# Reshaping a nanobody's interface with a dodecin domain-containing protein

Our target is a dodecin domain-containing protein from Hymenobacter: MSTIKKVIEVLASSDKSFEDALQRALTEASTTVQGIKSIYIKDQSCRVRDNKIVEYRITAKISFEVMHRWEPTHAVSPAAAEAPHPSGSATSPENGGGYSG

We start from this nanobody, numbered sequentially along its chain: QVQLQESGGGLVQAGGSLRLSCAASGTTSRIIIMGWYRQAPGKEREFVATILRSGSANYADSVKGRFTISRDNAKNTVYLQMNSLKPEDTAVYYCAVIGRGRDAEMYWGQGTQVTVSS

The predicted pose of the binder on its target:
Amino acid sequence: MSTIKKVIEVLASSDKSFEDALQRALTEASTTVQGIKSIYIKDQSCRVRDNKIVEYRITAKISFEVMHRWEPTHAVSPAAAEAPHPSGSATSPENGGGYSG
Amino acid sequence: QVQLQESGGGLVQAGGSLRLSCAASGTTSRIIIMGWYRQAPGKEREFVATILRSGSANYADSVKGRFTISRDNAKNTVYLQMNSLKPEDTAVYYCAVIGRGRDAEMYWGQGTQVTVSS
């Protein structure tokens, strides 16, 4: 089983909170890409005007797995989830780095 | 280091309702976002809904008006009330959380099967 991941970087903002900005980033990514595995907050900042925070900004890196990464054309949606079930597929393959804790 | 336990799945007739629950344990003080994703046979896992500690919720268009996400912050538990179920809602439903700590990471549950028969 191939475990190649792609990463996209998303800039998101909110006038409410960093948490809201993160939710927005996740929602957009979730509706745009499939197979999301993780999200990492790269940067946080605020804009201030008249002694008030007017914007909460985040830059997030969102990773996802590529099921059929070398599909020659993309006229047809990949039916990837069924075929490669072999190597414990999506359960513990991320255990290479020991980063879980 | 968050463990997730889903429950509430099962078989239901079209038009019926189910309520899913997911309890988080472990290092739960850093949970920011809780949510639900689903995966139908032969398809990729797709977004269903997320909710913040404040109660602010986002939904996929395909479930708006039929599904309601809620959370109990004291119990670190997220719920999904699914009404007006359709056969296309048949999937394994996964609980997901994003925690704030040294890294913001997604944690996934083992999934619970929802089957909607015609």

Every structure and effect we discuss is a model's prediction, plausible but never verified by measurement.

## The target's helix and the loops that face it

In the first trial we examine the binder swaps Ile33Met, Asn58Tyr, Ile98Leu and Arg100Ser. Predicted binding is essentially unaffected, so the starting design remains the running best.

Met33, in CDR1, covers the same stretch of target helix as the isoleucine did: Leu22, Gln23 and Leu26. In CDR2, Tyr58 trades a hydrogen bond to the target's Thr27 for one to Asp20, and lies along Gln23, Arg24 and Thr27. In CDR3, Leu98 keeps the target's Ile39 but exchanges Leu26 for Leu22, while Ser100 gives up a marginal contact. The binder repositions, reaching the target's Gln34 and Tyr40 but losing contacts with Ile41 and Ser38. Gains and losses seem to cancel.

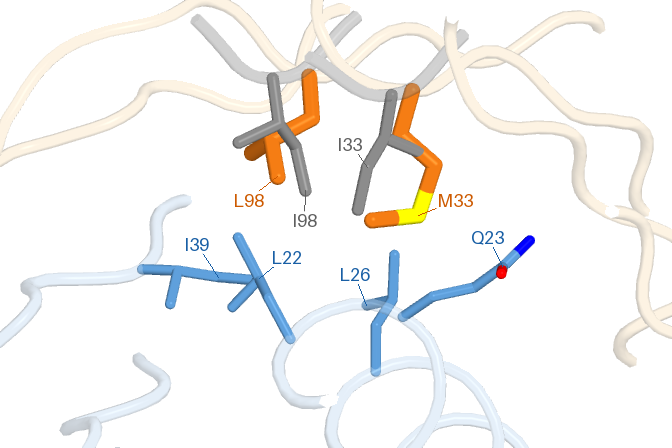
Ile33Met and Ile98Leu beside the target's Leu22, Gln23, Leu26 and Ile39, with old side chains gray, new ones orange and target residues blue. Dashes in these pictures mark polar contacts in a single prediction; the description keeps to bonds found in a majority of the models.

The second trial combines Thr50Ser, Ser56Asn, Ile98Asp and Asp103Ala. Set against the running best, this variant's predicted affinity comes out far behind.

The model cannot place it reliably, so we have to reason from the old contacts. The binder's Thr50 and the backbone of Ser56 hydrogen-bond to the target's Gln23, and Asp103 only grazes Tyr40. My main suspect is Asp98, which puts a charge where isoleucine rested against the target's Leu26 and Ile39. Burying a carboxylate among hydrocarbon side chains is usually costly.

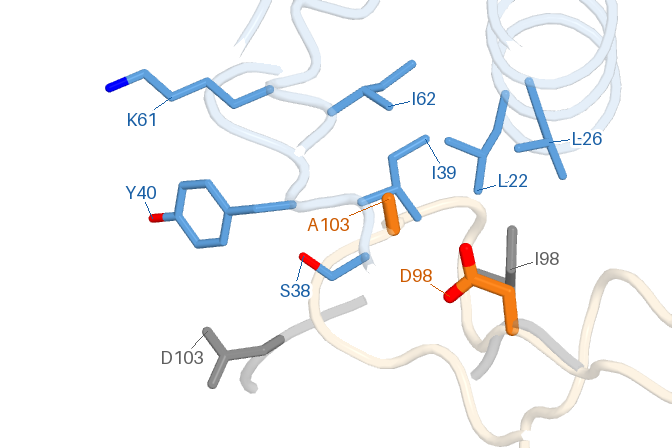
Ile98Asp and Asp103Ala, overlaid on the earlier design's pose, near the target's Leu22, Leu26, Ile39 and Tyr40.

Ser56Phe, Asn58Ser and Arg100His, our third trial, may render the binder far less potent at binding the target than the running best.

Again, no dependable complex emerges. The binder's Arg100 only brushes the target's Ile41 and Gln44, so CDR2 looks the likelier source of trouble. Serine may be too short to keep Asn58's hydrogen bond to the target's Thr27, and a ring at 56 could disturb the backbone that holds Gln23.

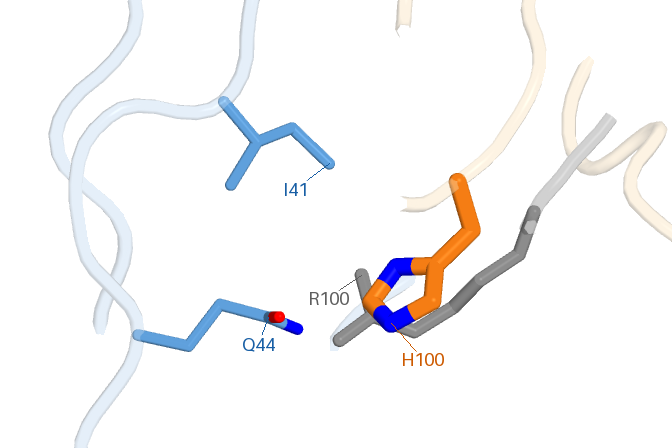
Arg100His with the target's Ile41 and Gln44.

For the fourth trial, swap in Leu52His and Ser56Tyr, and the binder is predicted to end up much weaker.

Its position on the target becomes uncertain. The binder's Leu52 normally lies across the target's Glu19, Asp20 and Gln23. Those residues are polar, but their side chains have carbon stems that a leucine can cover. Histidine may fit that surface poorly, and we also have another ring at 56.

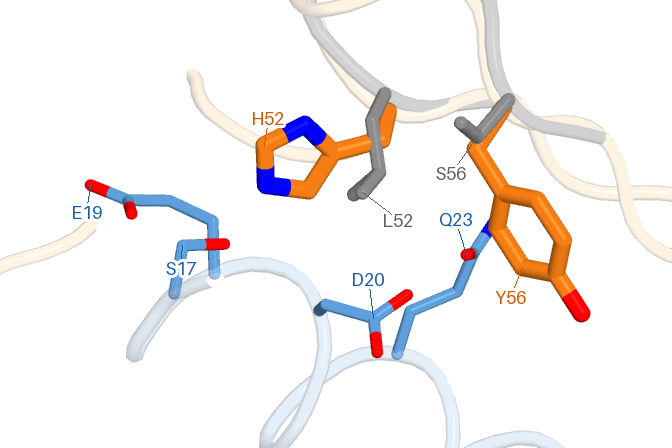
Leu52His and Ser56Tyr, superimposed on the earlier pose, with the target's Glu19, Asp20 and Gln23.

In the fifth trial, the binder is changed by Leu52Thr, Ser56His, Gly101Ser and Ala104Gly. What follows for predicted binding is clear impairment.

We get no trustworthy arrangement to inspect. Threonine probably covers less of the helix than Leu52, and glycine removes the methyl group with which the binder's Ala104 touches the target's Ile41. Gly101 has no lasting contact to lose. Notice that every ring tried at 56 has accompanied a setback, though always alongside other swaps.

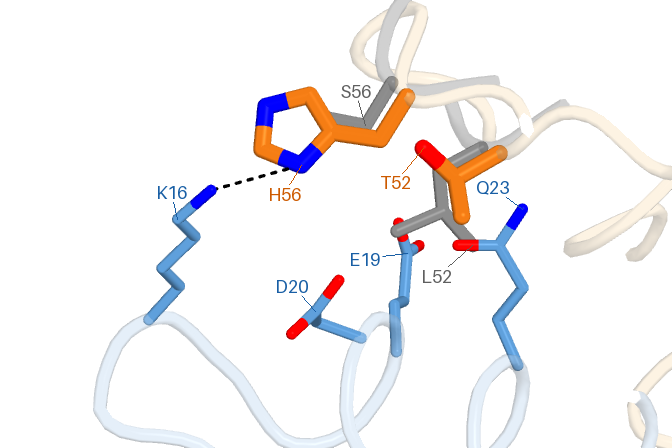
Leu52Thr and Ser56His near the target's Lys16, Glu19, Asp20 and Gln23.

The sixth trial brings Ile32His and Ile33Glu into CDR1. In this variant, modelled recognition of the target is far poorer.

The binder's Ile32 sits against the target's Glu19 and Leu22, and Ile33 against Leu22, Gln23 and Leu26. With both replaced, the model finds no convincing fit. Methionine was tolerated at 33 in the first trial, so my inference is that this spot accepts some change of shape provided it stays hydrophobic.

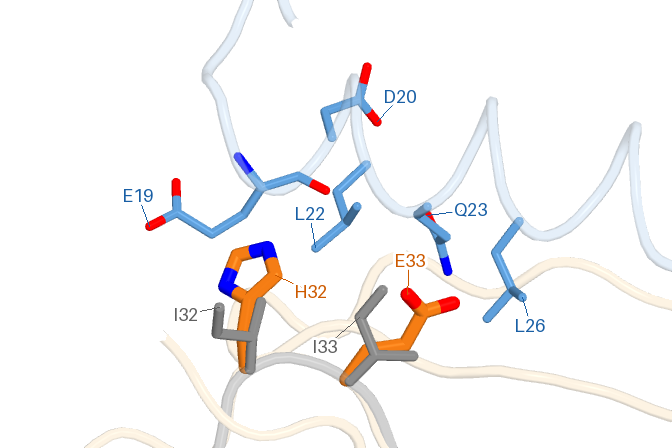
Ile33Glu and Ile32His, placed on the earlier pose, beside the target's Glu19, Leu22, Gln23 and Leu26.

## CDR2 and the target's strand edge

In the seventh trial we examine Ile51Leu, Asn58Lys and Glu105Val. Predicted binding is greatly diminished.

The binder's Ile51 only skims the target's Gln23, and Glu105 only skims Ile39. Lysine at 58 may forfeit the hydrogen bond to Thr27 while bringing positive charge near the target's Arg24. With no reliable structure for the variant, the contacts leave the size of this loss unexplained.

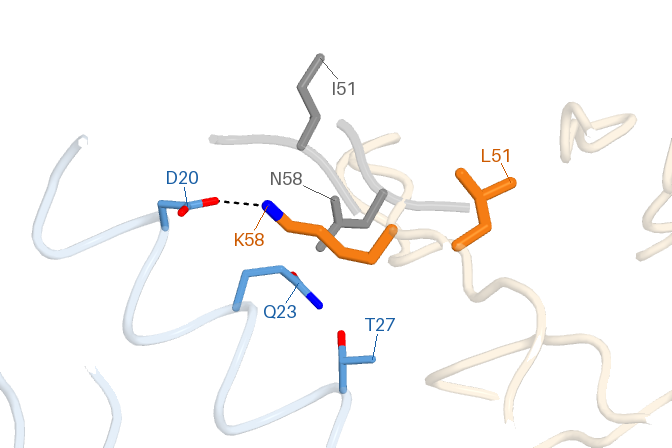
Asn58Lys and Ile51Leu with the target's Asp20, Gln23 and Thr27.

The eighth trial combines Asn58Arg, Arg102Lys, Ala104Tyr and Glu105Asp. Set against the running best, the variant's computed affinity comes out ahead, and we carry all four swaps forward.

Arg58 gives up the bond to the target's Thr27 but forms a salt bridge with Asp20, hydrogen-bonds to Gln23 and lies along Arg24, despite their like charges. Where Ala104 touched only Ile41, Tyr104 spans the target's Leu22, Ile39 and Ile41, linking helix and strand. Its backbone also hydrogen-bonds to the backbone of Ile39.

As the binder resettles, framework residue Arg45 gains a backbone hydrogen bond to the target's Gln34, although the binder's Ile98 loses touch with Ile39. Lys102 makes no steady contact and Asp105 very little. That points to 58 and 104, but we cannot divide the credit between them.

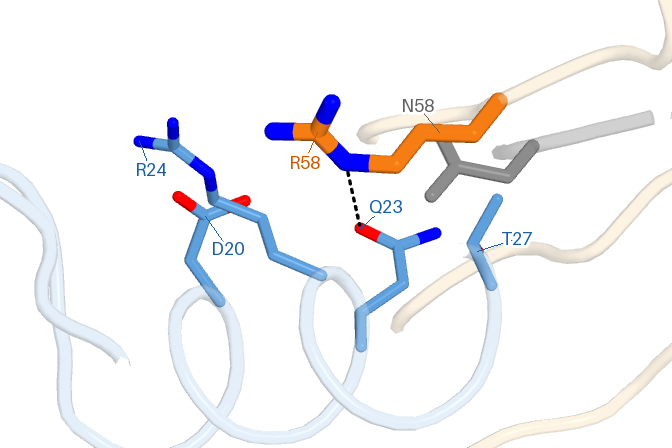
Asn58Arg among the target's Asp20, Gln23, Arg24 and Thr27.

Ile51Leu, Arg53Tyr, Arg58Tyr and Arg100Tyr, the ninth trial, may render the binder far less potent at binding than the running best.

The model offers no secure placement. The binder's Arg53 and Arg100 have no persistent target contacts, and Ile51 hardly any. Tyrosine at 58 cannot keep the salt bridge to the target's Asp20, yet it was tolerated in the first trial, so it may not be the whole story. Removing three arginines also changes the binder's overall charge considerably.

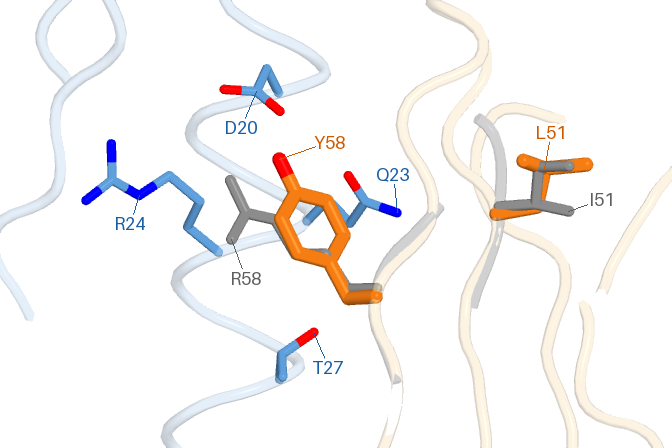
Arg58Tyr and Ile51Leu, overlaid on the earlier pose, near the target's Asp20, Gln23, Arg24 and Thr27.

For the tenth trial, swap in Ile33Pro, Arg58Lys, Asp103Gly and Asp105Pro, and the binder is expected to end up much weaker.

The complex is too uncertain to read. Proline constrains the backbone and could distort the binder at 33, which covers the target's Leu22 and Leu26, or at 105, beside the bond to Ile39. Gly103 has no side chain to rest on the target's Tyr40. Lysine keeps the charge at 58, but lacks arginine's reach and its flat guanidinium group.

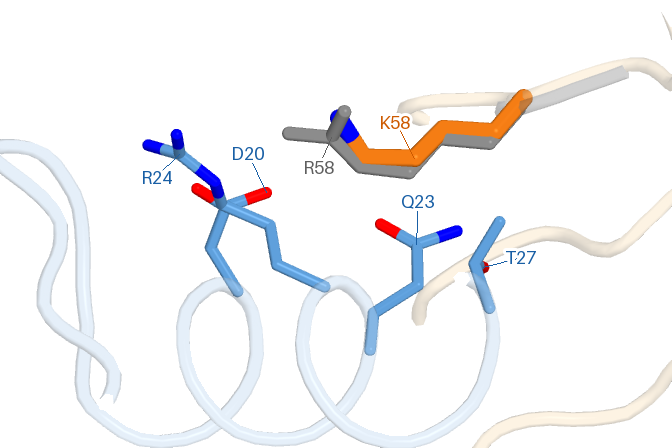
Arg58Lys, superimposed on the earlier pose, with the target's Asp20, Gln23, Arg24 and Thr27.

In the eleventh trial, the binder is changed by Ile51Thr, Ile98Ala, Tyr104Asn and Asp105Leu. What follows for modelled binding is severe impairment.

No credible binding position is found. The binder's 51 and 105 are marginal contacts, but the other two swaps strip away hydrophobic surface. Alanine offers the target's Leu26 much less than Ile98 does, and asparagine is a small, polar substitute for the ring over Leu22, Ile39 and Ile41. Together they probably leave that patch poorly covered.

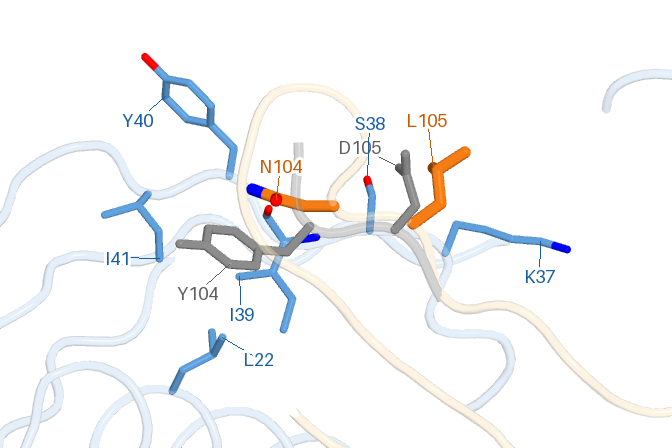
Tyr104Asn and Asp105Leu, placed on the earlier pose, near the target's Leu22 and its strand from Lys37 to Ile41.

The twelfth trial introduces Ser56Gly, Arg58Asn, Tyr104Gly and Asp105Pro. In this variant, predicted recognition of the target is plainly poorer.

This time we can inspect the complex, in which the binder has moved. Asn58 returns to the target's Thr27, and the salt bridge with Asp20 is gone. Gly104 only grazes Ser38 and Ile39, having lost both the ring's contacts and the backbone pairing. The binder's Arg45 lets go of Gln34 and Met106 of Leu26, though Ile98 regains Ile39.

Meanwhile, Gly56 keeps its backbone bond to the target's Gln23, and Pro105 stays peripheral. So the evidence again points toward 58 and 104.

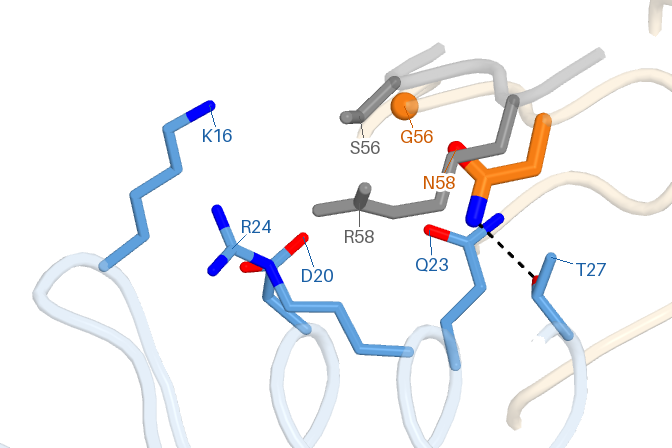
Arg58Asn and Ser56Gly with the target's Lys16, Asp20, Gln23, Arg24 and Thr27.

## The rim and the center of the interface

In the thirteenth trial we examine Ser56Ile and Asp103Val. Predicted binding is enhanced, and both swaps enter the running best.

Ile56 keeps the backbone hydrogen bond to the target's Gln23 and now reaches Lys16, whose long carbon chain can make a good partner. So 56 has room for more than serine, and the earlier rings, if they were at fault, may have had the wrong shape. Val103 keeps the contact with the target's Tyr40 and adds Ser38.

Around the target's Gln23, the binder's Ile51 gains a backbone bond, while Thr50 loses its backbone bond and Arg58 its hydrogen bond. Each swap extends nonpolar contact at the rim, and either could be responsible.

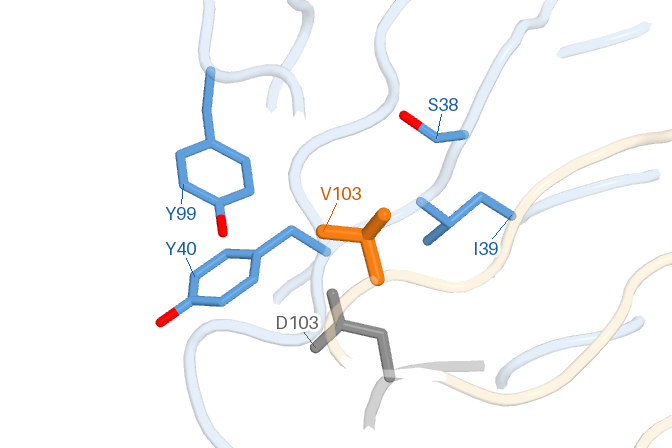
Asp103Val beside the target's Ser38, Ile39 and Tyr40.

The fourteenth trial combines Ile32Arg, Thr50Lys and Ile51Leu. Set against the running best, this variant's predicted affinity falls far behind.

The model cannot settle on a complex. Arginine at 32 might look like a partner for the target's Glu19, but any such attraction fails to rescue this combination. The binder's Thr50 fits against Gln23 and Thr27 and hydrogen-bonds to Gln23, so a long, charged lysine probably crowds the site. Leu51 could also disturb the neighboring backbone bond.

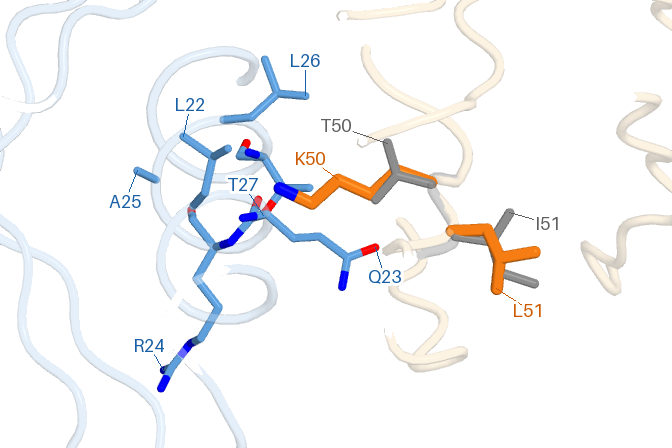
Thr50Lys and Ile51Leu, overlaid on the earlier pose, against the target's helix from Leu22 to Thr27.

Leu52His and Tyr104Ile, the fifteenth trial, may render the binder far less potent at binding than the running best.

Once more, its placement is unreliable. Isoleucine is hydrophobic, but may not span the target's Leu22, Ile39 and Ile41 as a ring does. We cannot be sure, because His52 also replaces the leucine covering Glu19, Asp20 and Gln23, and that swap appeared in the large loss of the fourth trial too.

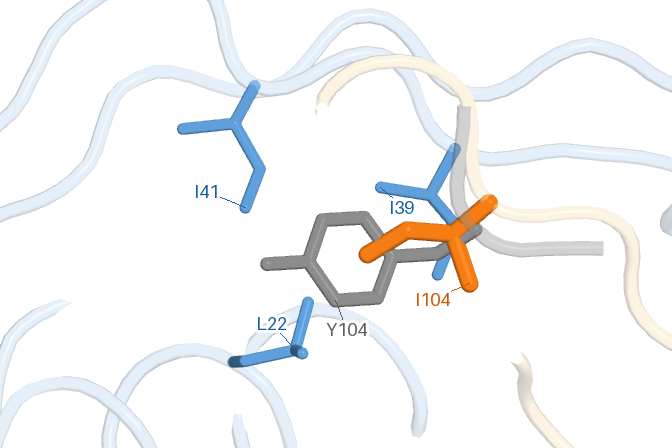
Tyr104Ile with the target's Leu22, Ile39 and Ile41.

For the sixteenth trial, swap in Ile32Val, Ile98Leu and Tyr104Phe, and the binder is predicted to end up stronger. All three join the running best.

Val32 still touches the target's Glu19. Phe104 preserves tyrosine's contacts, including the backbone bond to Ile39, which suggests the hydroxyl is dispensable. The visible change comes at 98, where, with the binder repositioned, leucine meets the target's Leu22 and Ile39 instead of Leu26. That may knit the hydrophobic center more tightly, although the same swap brought no net gain in the first trial's combination.

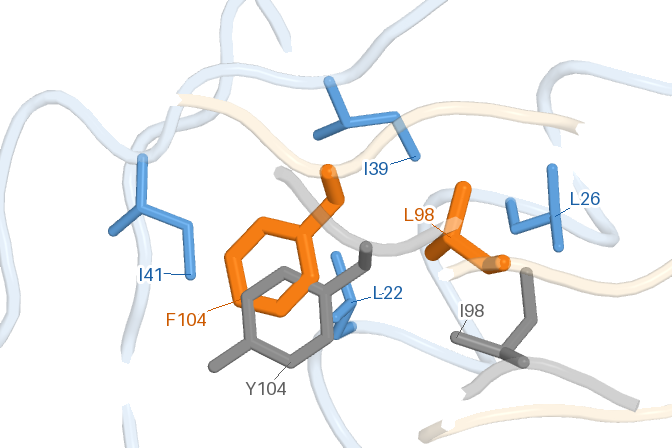
Tyr104Phe and Ile98Leu among the target's Leu22, Leu26, Ile39 and Ile41.

In the seventeenth trial, the binder is changed by Thr50Asp, Arg58Lys, Leu98Ile and Asp105Thr. What follows for computed binding is a large impairment.

The binder sits differently. Lys58 loses the salt bridge to the target's Asp20 while staying near the like charge of Arg24, so it appears to keep arginine's cost without its benefit. Asp50 still hydrogen-bonds to Gln23 but leaves Thr27, and the binder's Ile51 loses its backbone bond to Gln23. Ile98 retreats from Leu22 and Ile39 to Leu26, while Thr105 remains marginal. These losses probably add up.

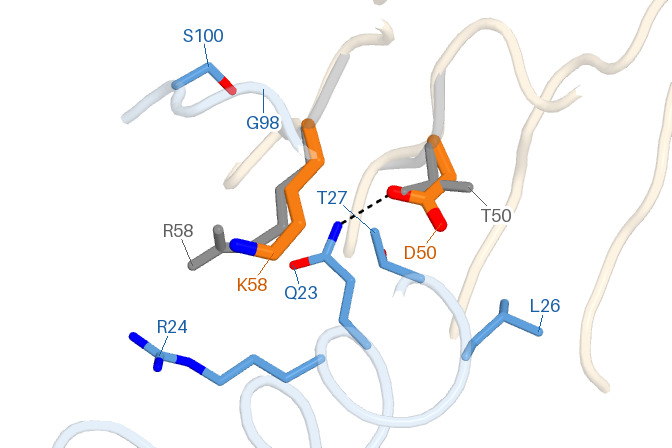
Arg58Lys and Thr50Asp, with the old binder overlaid on the new pose, near the target's Gln23, Arg24, Leu26 and Thr27.

## What this target wants from a binder

The best design overall comes from the sixteenth trial. It carries Ile32Val, Ser56Ile, Asn58Arg, Ile98Leu, Arg102Lys, Asp103Val, Ala104Phe and Glu105Asp, and is predicted to bind far better than the start, with a confidently modelled interface.

Here is its sequence: QVQLQESGGGLVQAGGSLRLSCAASGTTSRIVIMGWYRQAPGKEREFVATILRSGIARYADSVKGRFTISRDNAKNTVYLQMNSLKPEDTAVYYCAVLGRGKVFDMYWGQGTQVTVSS

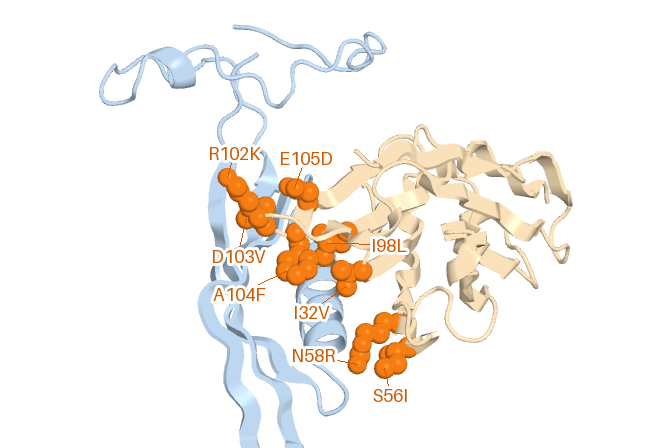
The whole final complex, with the target pale blue, the binder pale orange and side chains that differ from the start as orange spheres.

Because the swaps came in groups, take these preferences as inferences. The predictions favor hydrophobic cover over the target's Leu22, Leu26, Ile39 and Ile41, supplied by the binder's Ile33, Leu98, Met106 and an aromatic ring at 104. The backbones of 104 and 106 pair with the target's strand at Ile39 and Lys37.

Along the helix, they favor the binder's Thr50 and Ile51 holding the target's Gln23, Leu52 lying beside it, and Arg58 reaching Asp20. At the rim, they favor branched nonpolar residues at the binder's 32, 56 and 103. The framework contributes as well, with Tyr37 meeting the target's Ser30, Phe47 meeting Thr27, and Glu44 and Arg45 meeting Gln34.

The predictions argue against charges at the binder's 33, 50 or 98, lysine at 58, rings at 56, replacing Leu52, and giving up the ring at 104. Above all, they favor a binder that grips helix and strand together, with close hydrophobic contact between the two and well-placed polar bonds on either side.